# Fitting an antibody to a Pontibacillus DUF1798 protein

How does an antibody cover a greasy patch ringed with charges? The target here, a DUF1798 family protein from Pontibacillus, presents helices bearing aromatic and aliphatic side chains, with lysines, arginine and acids close by. Burying nonpolar surface is generally favorable, but stripping water from a charge is costly unless it finds a partner.

Target sequence: MDHTLQKLIYDVKQRLDKLKAQYLLLDKPSDKKDRALFEKVKRETDPLFTLIQQWYDESIQYSKMNAHTNVFPIQLQNTKDNFELVLMHSYYIDVPKKRYMELYHSIHYVLNQQLDDLQ

Starting antibody Fv: VH: QVQLVQSGAEVKKPGSSVKVSCKASGGISILSAISWVRQAPGQGLEYLGWIFPVLGETKYNEKFKGRVTITADKSTSTAYMELSSLRSEDTAVYYCARTASFGGYFYGEELYWGQGTMVTVSS VL: DVVMTQSPLSLPVTLGQPASISCRSSQSVDDDDDDTDLYWFQQRPGQSPRRLIYKISTRDSGVPDRFSGSGSGTDFTLKISRVEAEDVGVYYCMQIHDSQWTFGQGTKLEIK

A model of the two together, with the target as the first chain:
Amino acid sequence: MDHTLQKLIYDVKQRLDKLKAQYLLLDKPSDKKDRALFEKVKRETDPLFTLIQQWYDESIQYSKMNAHTNVFPIQLQNTKDNFELVLMHSYYIDVPKKRYMELYHSIHYVLNQQLDDLQ
Amino acid sequence: QVQLVQSGAEVKKPGSSVKVSCKASGGISILSAISWVRQAPGQGLEYLGWIFPVLGETKYNEKFKGRVTITADKSTSTAYMELSSLRSEDTAVYYCARTASFGGYFYGEELYWGQGTMVTVSS
Amino acid sequence: DVVMTQSPLSLPVTLGQPASISCRSSQSVDDDDDDTDLYWFQQRPGQSPRRLIYKISTRDSGVPDRFSGSGSGTDFTLKISRVEAEDVGVYYCMQIHDSQWTFGQGTKLEIK
Repeated sequence: MDHTLQKLIYDVKQRLDKLKAQYLLLDKPSDKKDRALFEKVKRETDPLFTLIQQWYDESIQYSKMNAHTNVFPIQLQNTKDNFELVLMHSYYIDVPKKRYMELYHSIHYVLNQQLDDLQ
Repeated sequence: QVQLVQSGAEVKKPGSSVKVSCKASGGISILSAISWVRQAPGQGLEYLGWIFPVLGETKYNEKFKGRVTITADKSTSTAYMELSSLRSEDTAVYYCARTASFGGYFYGEELYWGQGTMVTVSS
Repeated sequence: DVVMTQSPLSLPVTLGQPASISCRSSQSVDDDDDDTDLYWFQQRPGQSPRRLIYKISTRDSGVPDRFSGSGSGTDFTLKISRVEAEDVGVYYCMQIHDSQWTFGQGTKLEIK
């Protein structure tokens, strides 16, 4: 089976859970112009943004190769967009918990369907 | 290395529209903002607006309100600027510039320019 | 409505001599106590603008140390200690205030 995609799915799931823990723990930044905060955010988010892109690219490739998948390209695109939003909201703390958790759960839903397809 | 590669030169008639693209070869991150600036022949630099692609947030120079639309396609790391109802005074080189932004604040140490796109509006 | 005013608009200079360009903002750059986003760009003929200075006085990577920026409040200066032939071009100051970019008119530096 495609071990590369499976590993990427587990990696992004783990990172998503860390982002949720961060969101639930932290308060909204008091000064977004804080250069130390900017450098921290850049250092932490650039690798994750790359990982999300890698997951997306492999997912699309798998979808093209497997006509019977239950996860379609539009769902993959929407999930990538939601993941990028969650990444942003995890540092800005700028949406209500209900909205954040809706995005969080929607991402996991698609990731779990992908794992089901790979079995 | 970050590179911004813009679409090619265009010749347009008055009253039409133009759409200029700007591709970030190093990709777009959650901190990326793309700004648009123009320069008419023999004139100075003039700001048009910007987009924050992850949130889709935009802001425009009031001078161009209603005529400029800035969009982005995150999947291709490409921003677009569309100027409508073209006039001869819109003849200019159009530049994109990439910066980092967090909380609406721009971090100038991350500023890079595209190569420019000549747009000529003539009857 | 921020207006950036440069002086002079035309600057003929003898090779090896110093040059000084002034930029004045209609609003203090520090209206927001920690918001000082003042830039200097160089534009050679036929090229994209090149960043020289950001945050008033910080030189960009690869910019020779003969370039220096200074100023505060509403008044800012770009200095070139010894002008070289490669310095020919137009120089712009720029301020970012309330997420809006405002450029000065430009100063054309020429070798006489």

Every structure and every effect on binding described here comes from computation, not experiment. Antibody residues carry H: for the heavy chain or L: for the light chain, and target residues have no prefix. Numbering runs sequentially along each chain, not by an antibody scheme. Each mutant is made from and compared with the parent, the best design so far.

## 1. H:Leu55, H:Phe102 and H:Tyr107

Which way does binding move with H:leucine 55 to glycine, H:phenylalanine 102 to tyrosine and H:tyrosine 107 to arginine?

Prediction: Sharply downward. In the parent, H:Leu55 in CDR-H2 touches Met88. In CDR-H3, H:Phe102 sits among Lys32, Leu37, Val41 and Tyr92, while H:Tyr107 lies against Arg35 and Phe38. The mutant cannot be placed reliably. Lost nonpolar contact and a positive charge beside Arg35 are plausible causes, but the edits cannot be separated.

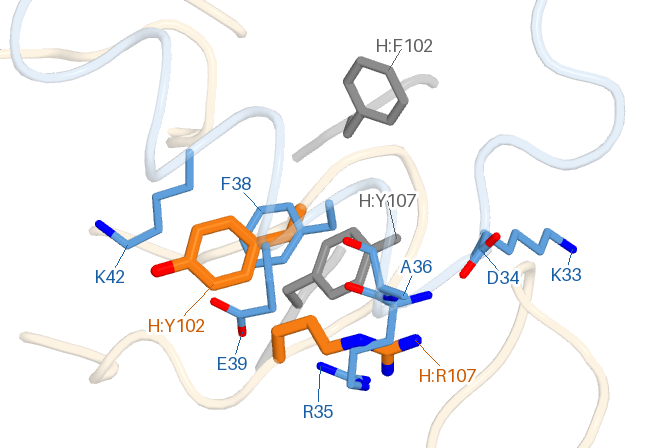
H:tyrosine 107 to arginine and H:phenylalanine 102 to tyrosine, overlaid on the parent's pose, with old side chains gray, new ones orange and target residues, including Arg35 and Phe38, blue. These views use one predicted model apiece and draw its polar contacts as dashes; some don't hold up in repeat predictions, and the text doesn't count them.

## 2. H:Tyr107 and H:Glu109

Is H:tyrosine 107 to alanine with H:glutamate 109 to threonine an improvement?

Prediction: No, a large regression. Both original residues engage Arg35, one with its ring and the other through a salt bridge. No dependable pose emerges, but these short, neutral replacements presumably give up both interactions.

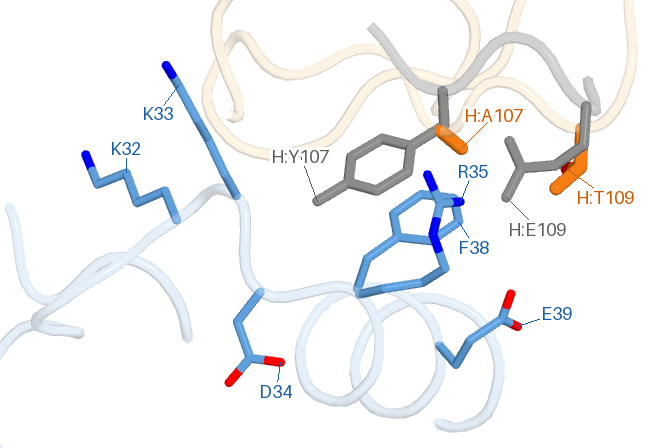
H:tyrosine 107 to alanine and H:glutamate 109 to threonine, overlaid on the parent's pose near Arg35, Phe38 and Glu39.

## 3. H:Tyr107

Is H:tyrosine 107 to phenylalanine harmful or helpful?

Prediction: Harmful, apparently. The edit keeps the ring that meets Arg35 and Phe38 and removes only the hydroxyl, yet the pose becomes uncertain. Ring contacts alone do not explain this, which suggests that the hydroxyl has a polar role.

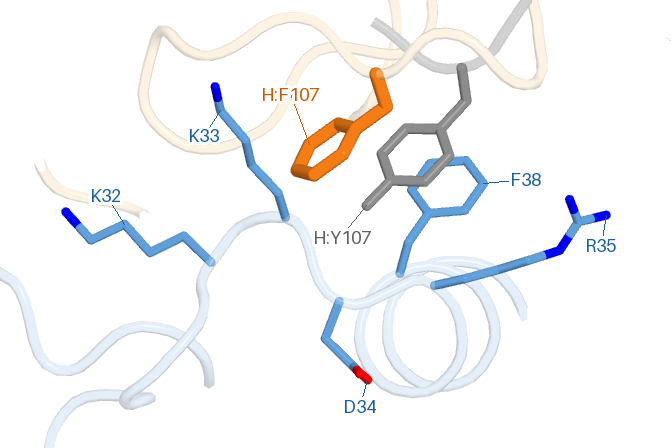
H:tyrosine 107 to phenylalanine beside Lys32, Arg35 and Phe38.

## 4. H:Tyr107

Does H:tyrosine 107 to valine raise, lower or preserve binding?

Prediction: It lowers it greatly. Valine is nonpolar but probably too short to span Arg35 and Phe38, though there is no reliable model to check. Since phenylalanine costs less, both ring and hydroxyl seem to contribute.

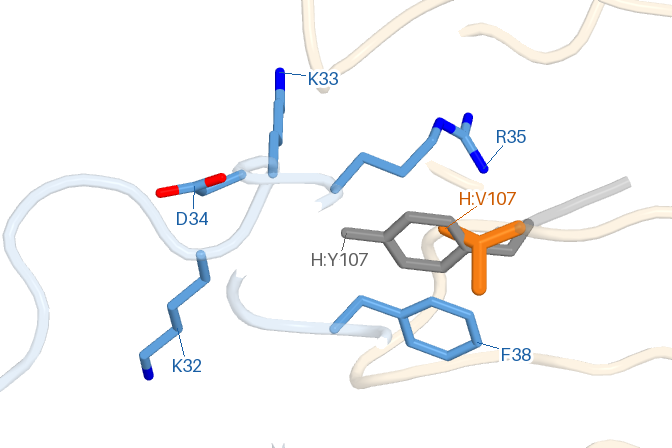
H:tyrosine 107 to valine, overlaid on the parent's pose near Arg35 and Phe38.

## 5. H:Phe102 and L:Asp34

Where does binding go with H:phenylalanine 102 to glutamate and L:aspartate 34 to glutamate?

Prediction: Far downward. L:Asp34 in CDR-L1 only grazes Lys33, and its edit keeps the charge. The likelier culprit is a carboxylate replacing the ring beside Leu37 and Val41, but with paired edits and no settled pose, that is an inference.

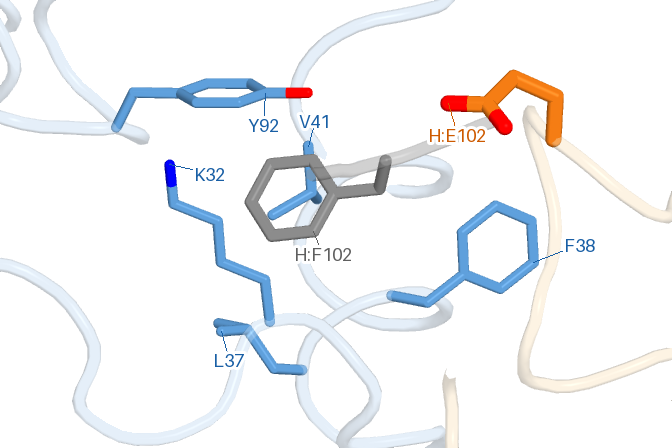
H:phenylalanine 102 to glutamate, overlaid on the parent's pose among Leu37, Val41 and Tyr92.

## 6. H:Phe52, H:Tyr107 and L:Asp34

Do H:phenylalanine 52 to leucine, H:tyrosine 107 to methionine and L:aspartate 34 to asparagine improve binding?

Prediction: No, they set it back badly. The mutant gives up a ring against Met88, another against Arg35 and Phe38, and a negative charge near Lys33. Its placement is unresolved. The result fits a preference for H:Tyr107 without isolating it.

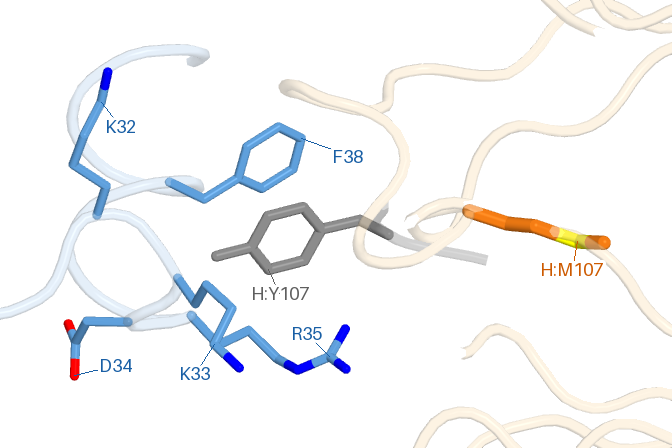
H:tyrosine 107 to methionine near Lys33, Arg35 and Phe38.

## 7. H:Gly103

Does H:glycine 103 to leucine hurt or help?

Prediction: It appears to help a great deal. Glycine offers only a backbone hydrogen bond to Tyr92. Leucine keeps that bond and nestles against Pro29, Lys32 and Tyr92. The gain probably comes from burying more nonpolar surface, which even lysine offers along its hydrocarbon stem. This mutant becomes the parent.

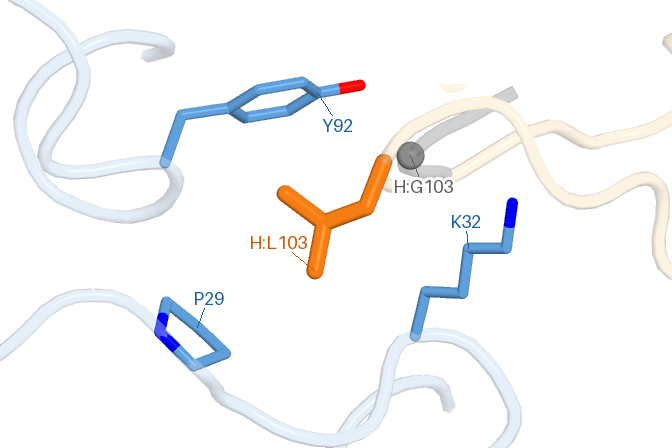
H:glycine 103 to leucine with Pro29, Lys32 and Tyr92.

## 8. H:Ile30, H:Phe102 and H:Glu110

Is binding raised, lowered or preserved by H:isoleucine 30 to tyrosine, H:phenylalanine 102 to leucine and H:glutamate 110 to aspartate?

Prediction: Lowered, by a lot. H:Ile30 in CDR-H1 contacts Thr45, Phe49, Leu87 and Met88, whereas tyrosine reaches only Phe49. H:Leu102 keeps Tyr92 and finds Phe38 but loses Leu37, Val41 and Tyr91. Elsewhere, H:Phe52 leaves Met88, and H:Leu103 loses Pro29 and its hydrogen bond.

H:Asp110 gains a salt bridge to Arg35, where glutamate merely brushed Phe38 and Lys42, and H:Leu31 picks up Met88. These gains apparently cannot offset the poorer fit.

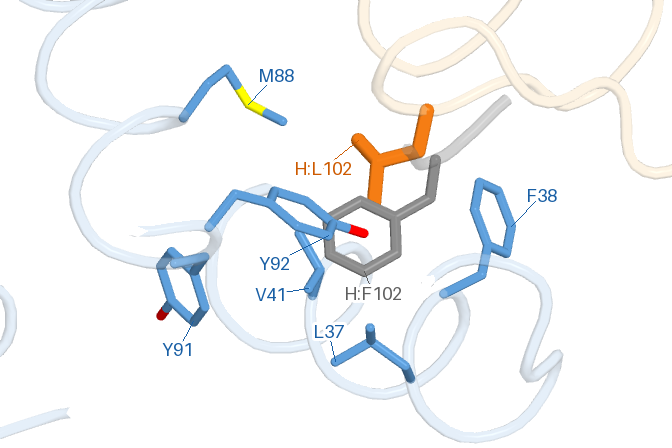
H:phenylalanine 102 to leucine among Leu37, Phe38, Val41, Tyr91 and Tyr92.

## 9. H:Phe52 and H:Leu103

In which direction do H:phenylalanine 52 to histidine and H:leucine 103 to glycine shift binding?

Prediction: Steeply downward. The more polar histidine loses Met88 and finds no stable partner. Glycine retains the backbone bond to Tyr92 but surrenders leucine's side-chain contacts, and H:Tyr105 parts from Lys32. Undoing mutant 7 could explain much of the loss, so histidine's share is unknown.

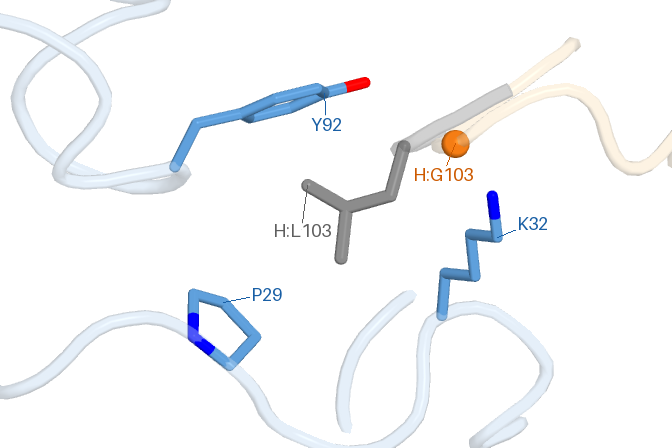
H:leucine 103 to glycine with Pro29, Lys32 and Tyr92.

## 10. H:Leu31 and H:Glu109

Does H:leucine 31 to aspartate with H:glutamate 109 to tryptophan improve on the parent?

Prediction: No, it is a major regression. H:Leu31 rests on Phe38 and Lys42, while H:Glu109 pairs with Arg35 but sits near the like-charged Glu39. The mutant yields no trustworthy pose. Any relief of that repulsion is probably outweighed by the lost salt bridge, the added bulk or the new charge against Phe38.

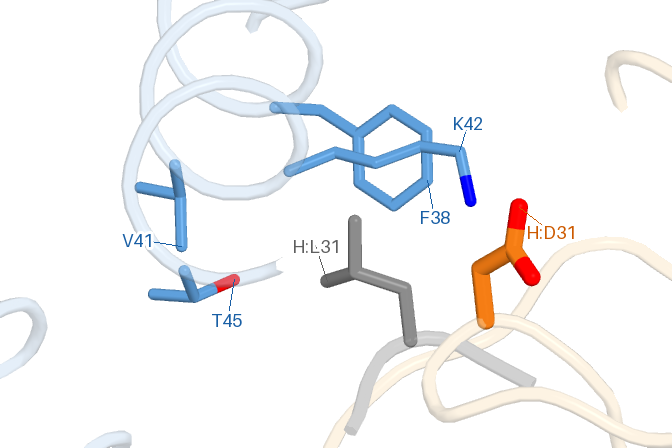
H:leucine 31 to aspartate near Phe38, Val41 and Lys42.

## 11. H:Phe102, H:Tyr105 and H:Glu109

Is it harmful or helpful to combine H:phenylalanine 102 to glutamine, H:tyrosine 105 to phenylalanine and H:glutamate 109 to arginine?

Prediction: Very harmful, apparently. With no convincing pose, the parent's contacts are the only guide. Glutamine would bring a polar amide to Leu37 and Val41, and arginine would turn attraction to Arg35 into repulsion. The effect of removing H:Tyr105's hydroxyl, near Lys32 and Lys33, cannot be separated out.

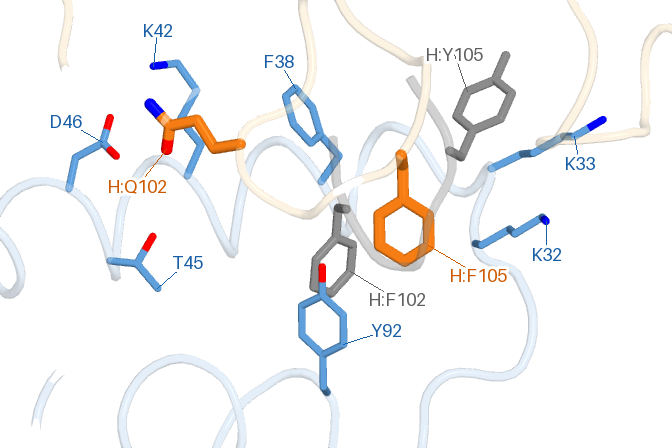
H:phenylalanine 102 to glutamine and H:tyrosine 105 to phenylalanine, overlaid on the parent's pose with Lys32, Lys33, Phe38 and Tyr92.

## 12. H:Ser101, H:Leu103 and H:Tyr105

Do H:serine 101 to methionine, H:leucine 103 to lysine and H:tyrosine 105 to valine raise, lower or preserve binding?

Prediction: They raise it. H:Lys103 trades Pro29 and Lys32 for a salt bridge to Asp31 and keeps its hold on Tyr92, although it approaches the positive Lys28. H:Val105 retains Lys33 but not Lys32. H:Met101 has no persistent contact, where serine skimmed Tyr92.

Farther away, H:Leu31 adds Val41 and Met88, H:Ile30 exchanges Thr45 for Glu84, and H:Tyr107 loses a hydrogen bond to the Lys32 backbone. No single edit can take the credit, and all three pass into the new parent.

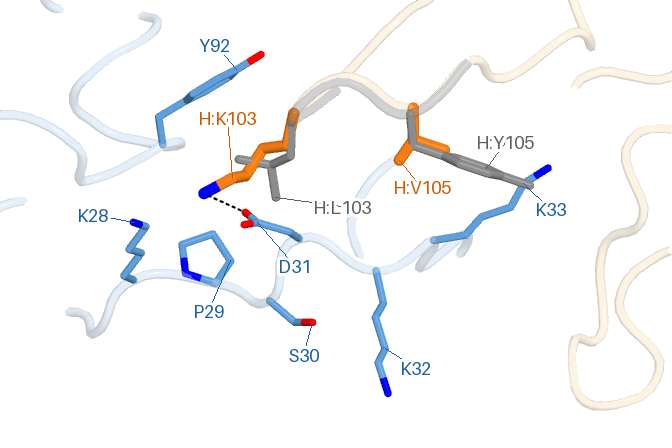
H:leucine 103 to lysine and H:tyrosine 105 to valine near Lys28, Asp31, Lys33 and Tyr92.

## 13. H:Ala100

Which way does H:alanine 100 to aspartate move binding?

Prediction: Strongly downward. Alanine lies against Phe38, and the mutant has no clear docking position. Burying a carboxylate beside that ring may be costly in this parent, but the contacts do not establish the cause.

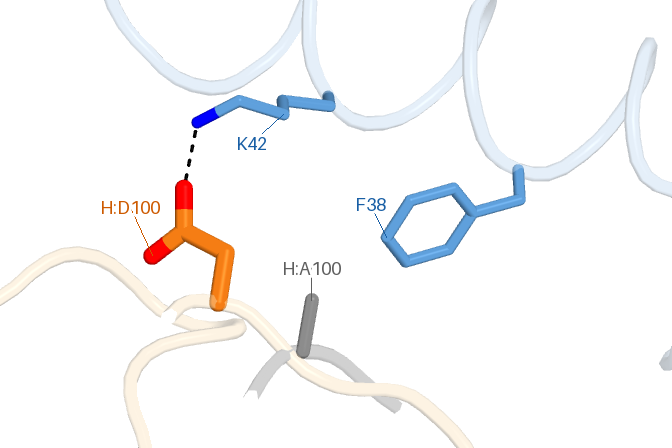
H:alanine 100 to aspartate beside Phe38 and Lys42.

## 14. H:Ala100 and H:Lys103

Is H:alanine 100 to aspartate with H:lysine 103 to leucine an improvement?

Prediction: Yes, an improvement. H:Asp100 keeps the Phe38 contact and forms a salt bridge with Lys42, which H:Glu110 gives up. H:Leu103 leaves Asp31 and Lys28 and returns to Pro29 and Lys32. H:Val105 also reaches Lys32, while H:Tyr107 releases Lys33 and moves its hydrogen bond from the backbone of Asp34 to that of Lys32.

Only H:Leu103 distinguishes this from mutant 13, so leucine may seat the loop where aspartate can pair its charge. Whether aspartate itself beats alanine here is untested. Both edits carry forward.

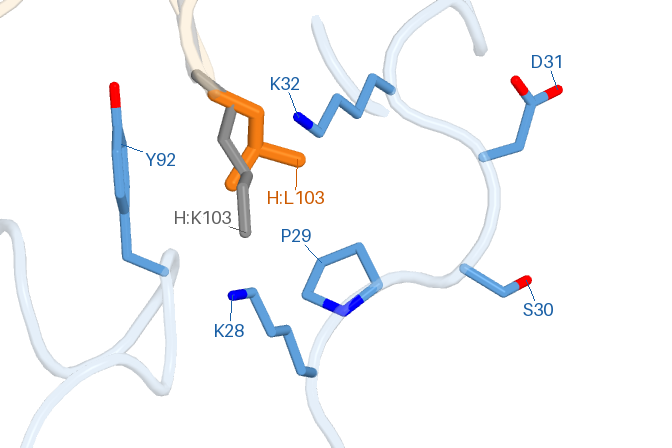
H:lysine 103 to leucine near Pro29, Asp31, Lys32 and Tyr92.

## 15. H:Ile30 and H:Leu55

Are H:isoleucine 30 to tryptophan and H:leucine 55 to methionine harmful or helpful together?

Prediction: Very harmful, it seems. Tryptophan keeps Phe49 but loses Glu84, Leu87 and Met88, and methionine keeps Met88 but loses Tyr92. H:Val54 comes away from Glu84 and Met88, and H:Phe102 trades Leu37 for Met88. New contacts from H:Asp100 to Lys42 and H:Leu103 to Lys33 do not rescue it. As in mutant 8, a large ring may fit poorly in place of H:Ile30, though neither mutant isolates that edit. The parent stays.

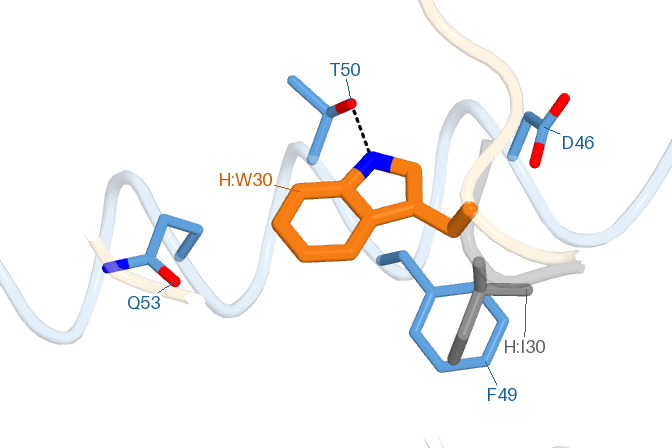
H:isoleucine 30 to tryptophan near Asp46, Phe49, Thr50 and Gln53, with the parent overlaid on the mutant's pose.

## What this target wants

The best design is mutant 14, predicted to bind far better than the start and modelled with a confident interface. It carries H:alanine 100 to aspartate, H:serine 101 to methionine, H:glycine 103 to leucine and H:tyrosine 105 to valine.

Final sequence: VH: QVQLVQSGAEVKKPGSSVKVSCKASGGISILSAISWVRQAPGQGLEYLGWIFPVLGETKYNEKFKGRVTITADKSTSTAYMELSSLRSEDTAVYYCARTDMFLGVFYGEELYWGQGTMVTVSS VL: DVVMTQSPLSLPVTLGQPASISCRSSQSVDDDDDDTDLYWFQQRPGQSPRRLIYKISTRDSGVPDRFSGSGSGTDFTLKISRVEAEDVGVYYCMQIHDSQWTFGQGTKLEIK

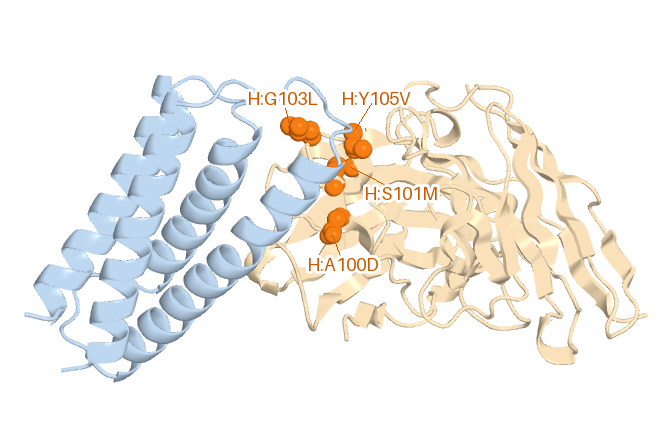
The final complex, with the target pale blue, the antibody pale orange and side chains that differ from the start as orange spheres.

The predictions favor a nonpolar core supplied by the heavy chain. Aliphatic H:Ile30 and H:Leu31 cover the surface from Phe49 to Phe38, while H:Phe52, H:Val54 and H:Leu55 surround Met88. In CDR-H3, they favor aromatic H:Phe102 against Leu37, Val41, Tyr91 and Tyr92. The clearest evidence, from single edits, supports H:Leu103 against Pro29, Lys32 and Tyr92, and H:Tyr107 with both ring and hydroxyl.

Around that core, the predictions favor complementary charges: H:Glu109 and L:Asp35 for Arg35, framework H:Lys74 for Glu84, and H:Asp100 for Lys42 when accompanied by H:Leu103 rather than lysine. They argue against replacing H:Tyr107 and, less directly because those edits come in groups, against polar substitutions in the core, bulky rings in place of H:Ile30 and the loss of H:Glu109's negative charge.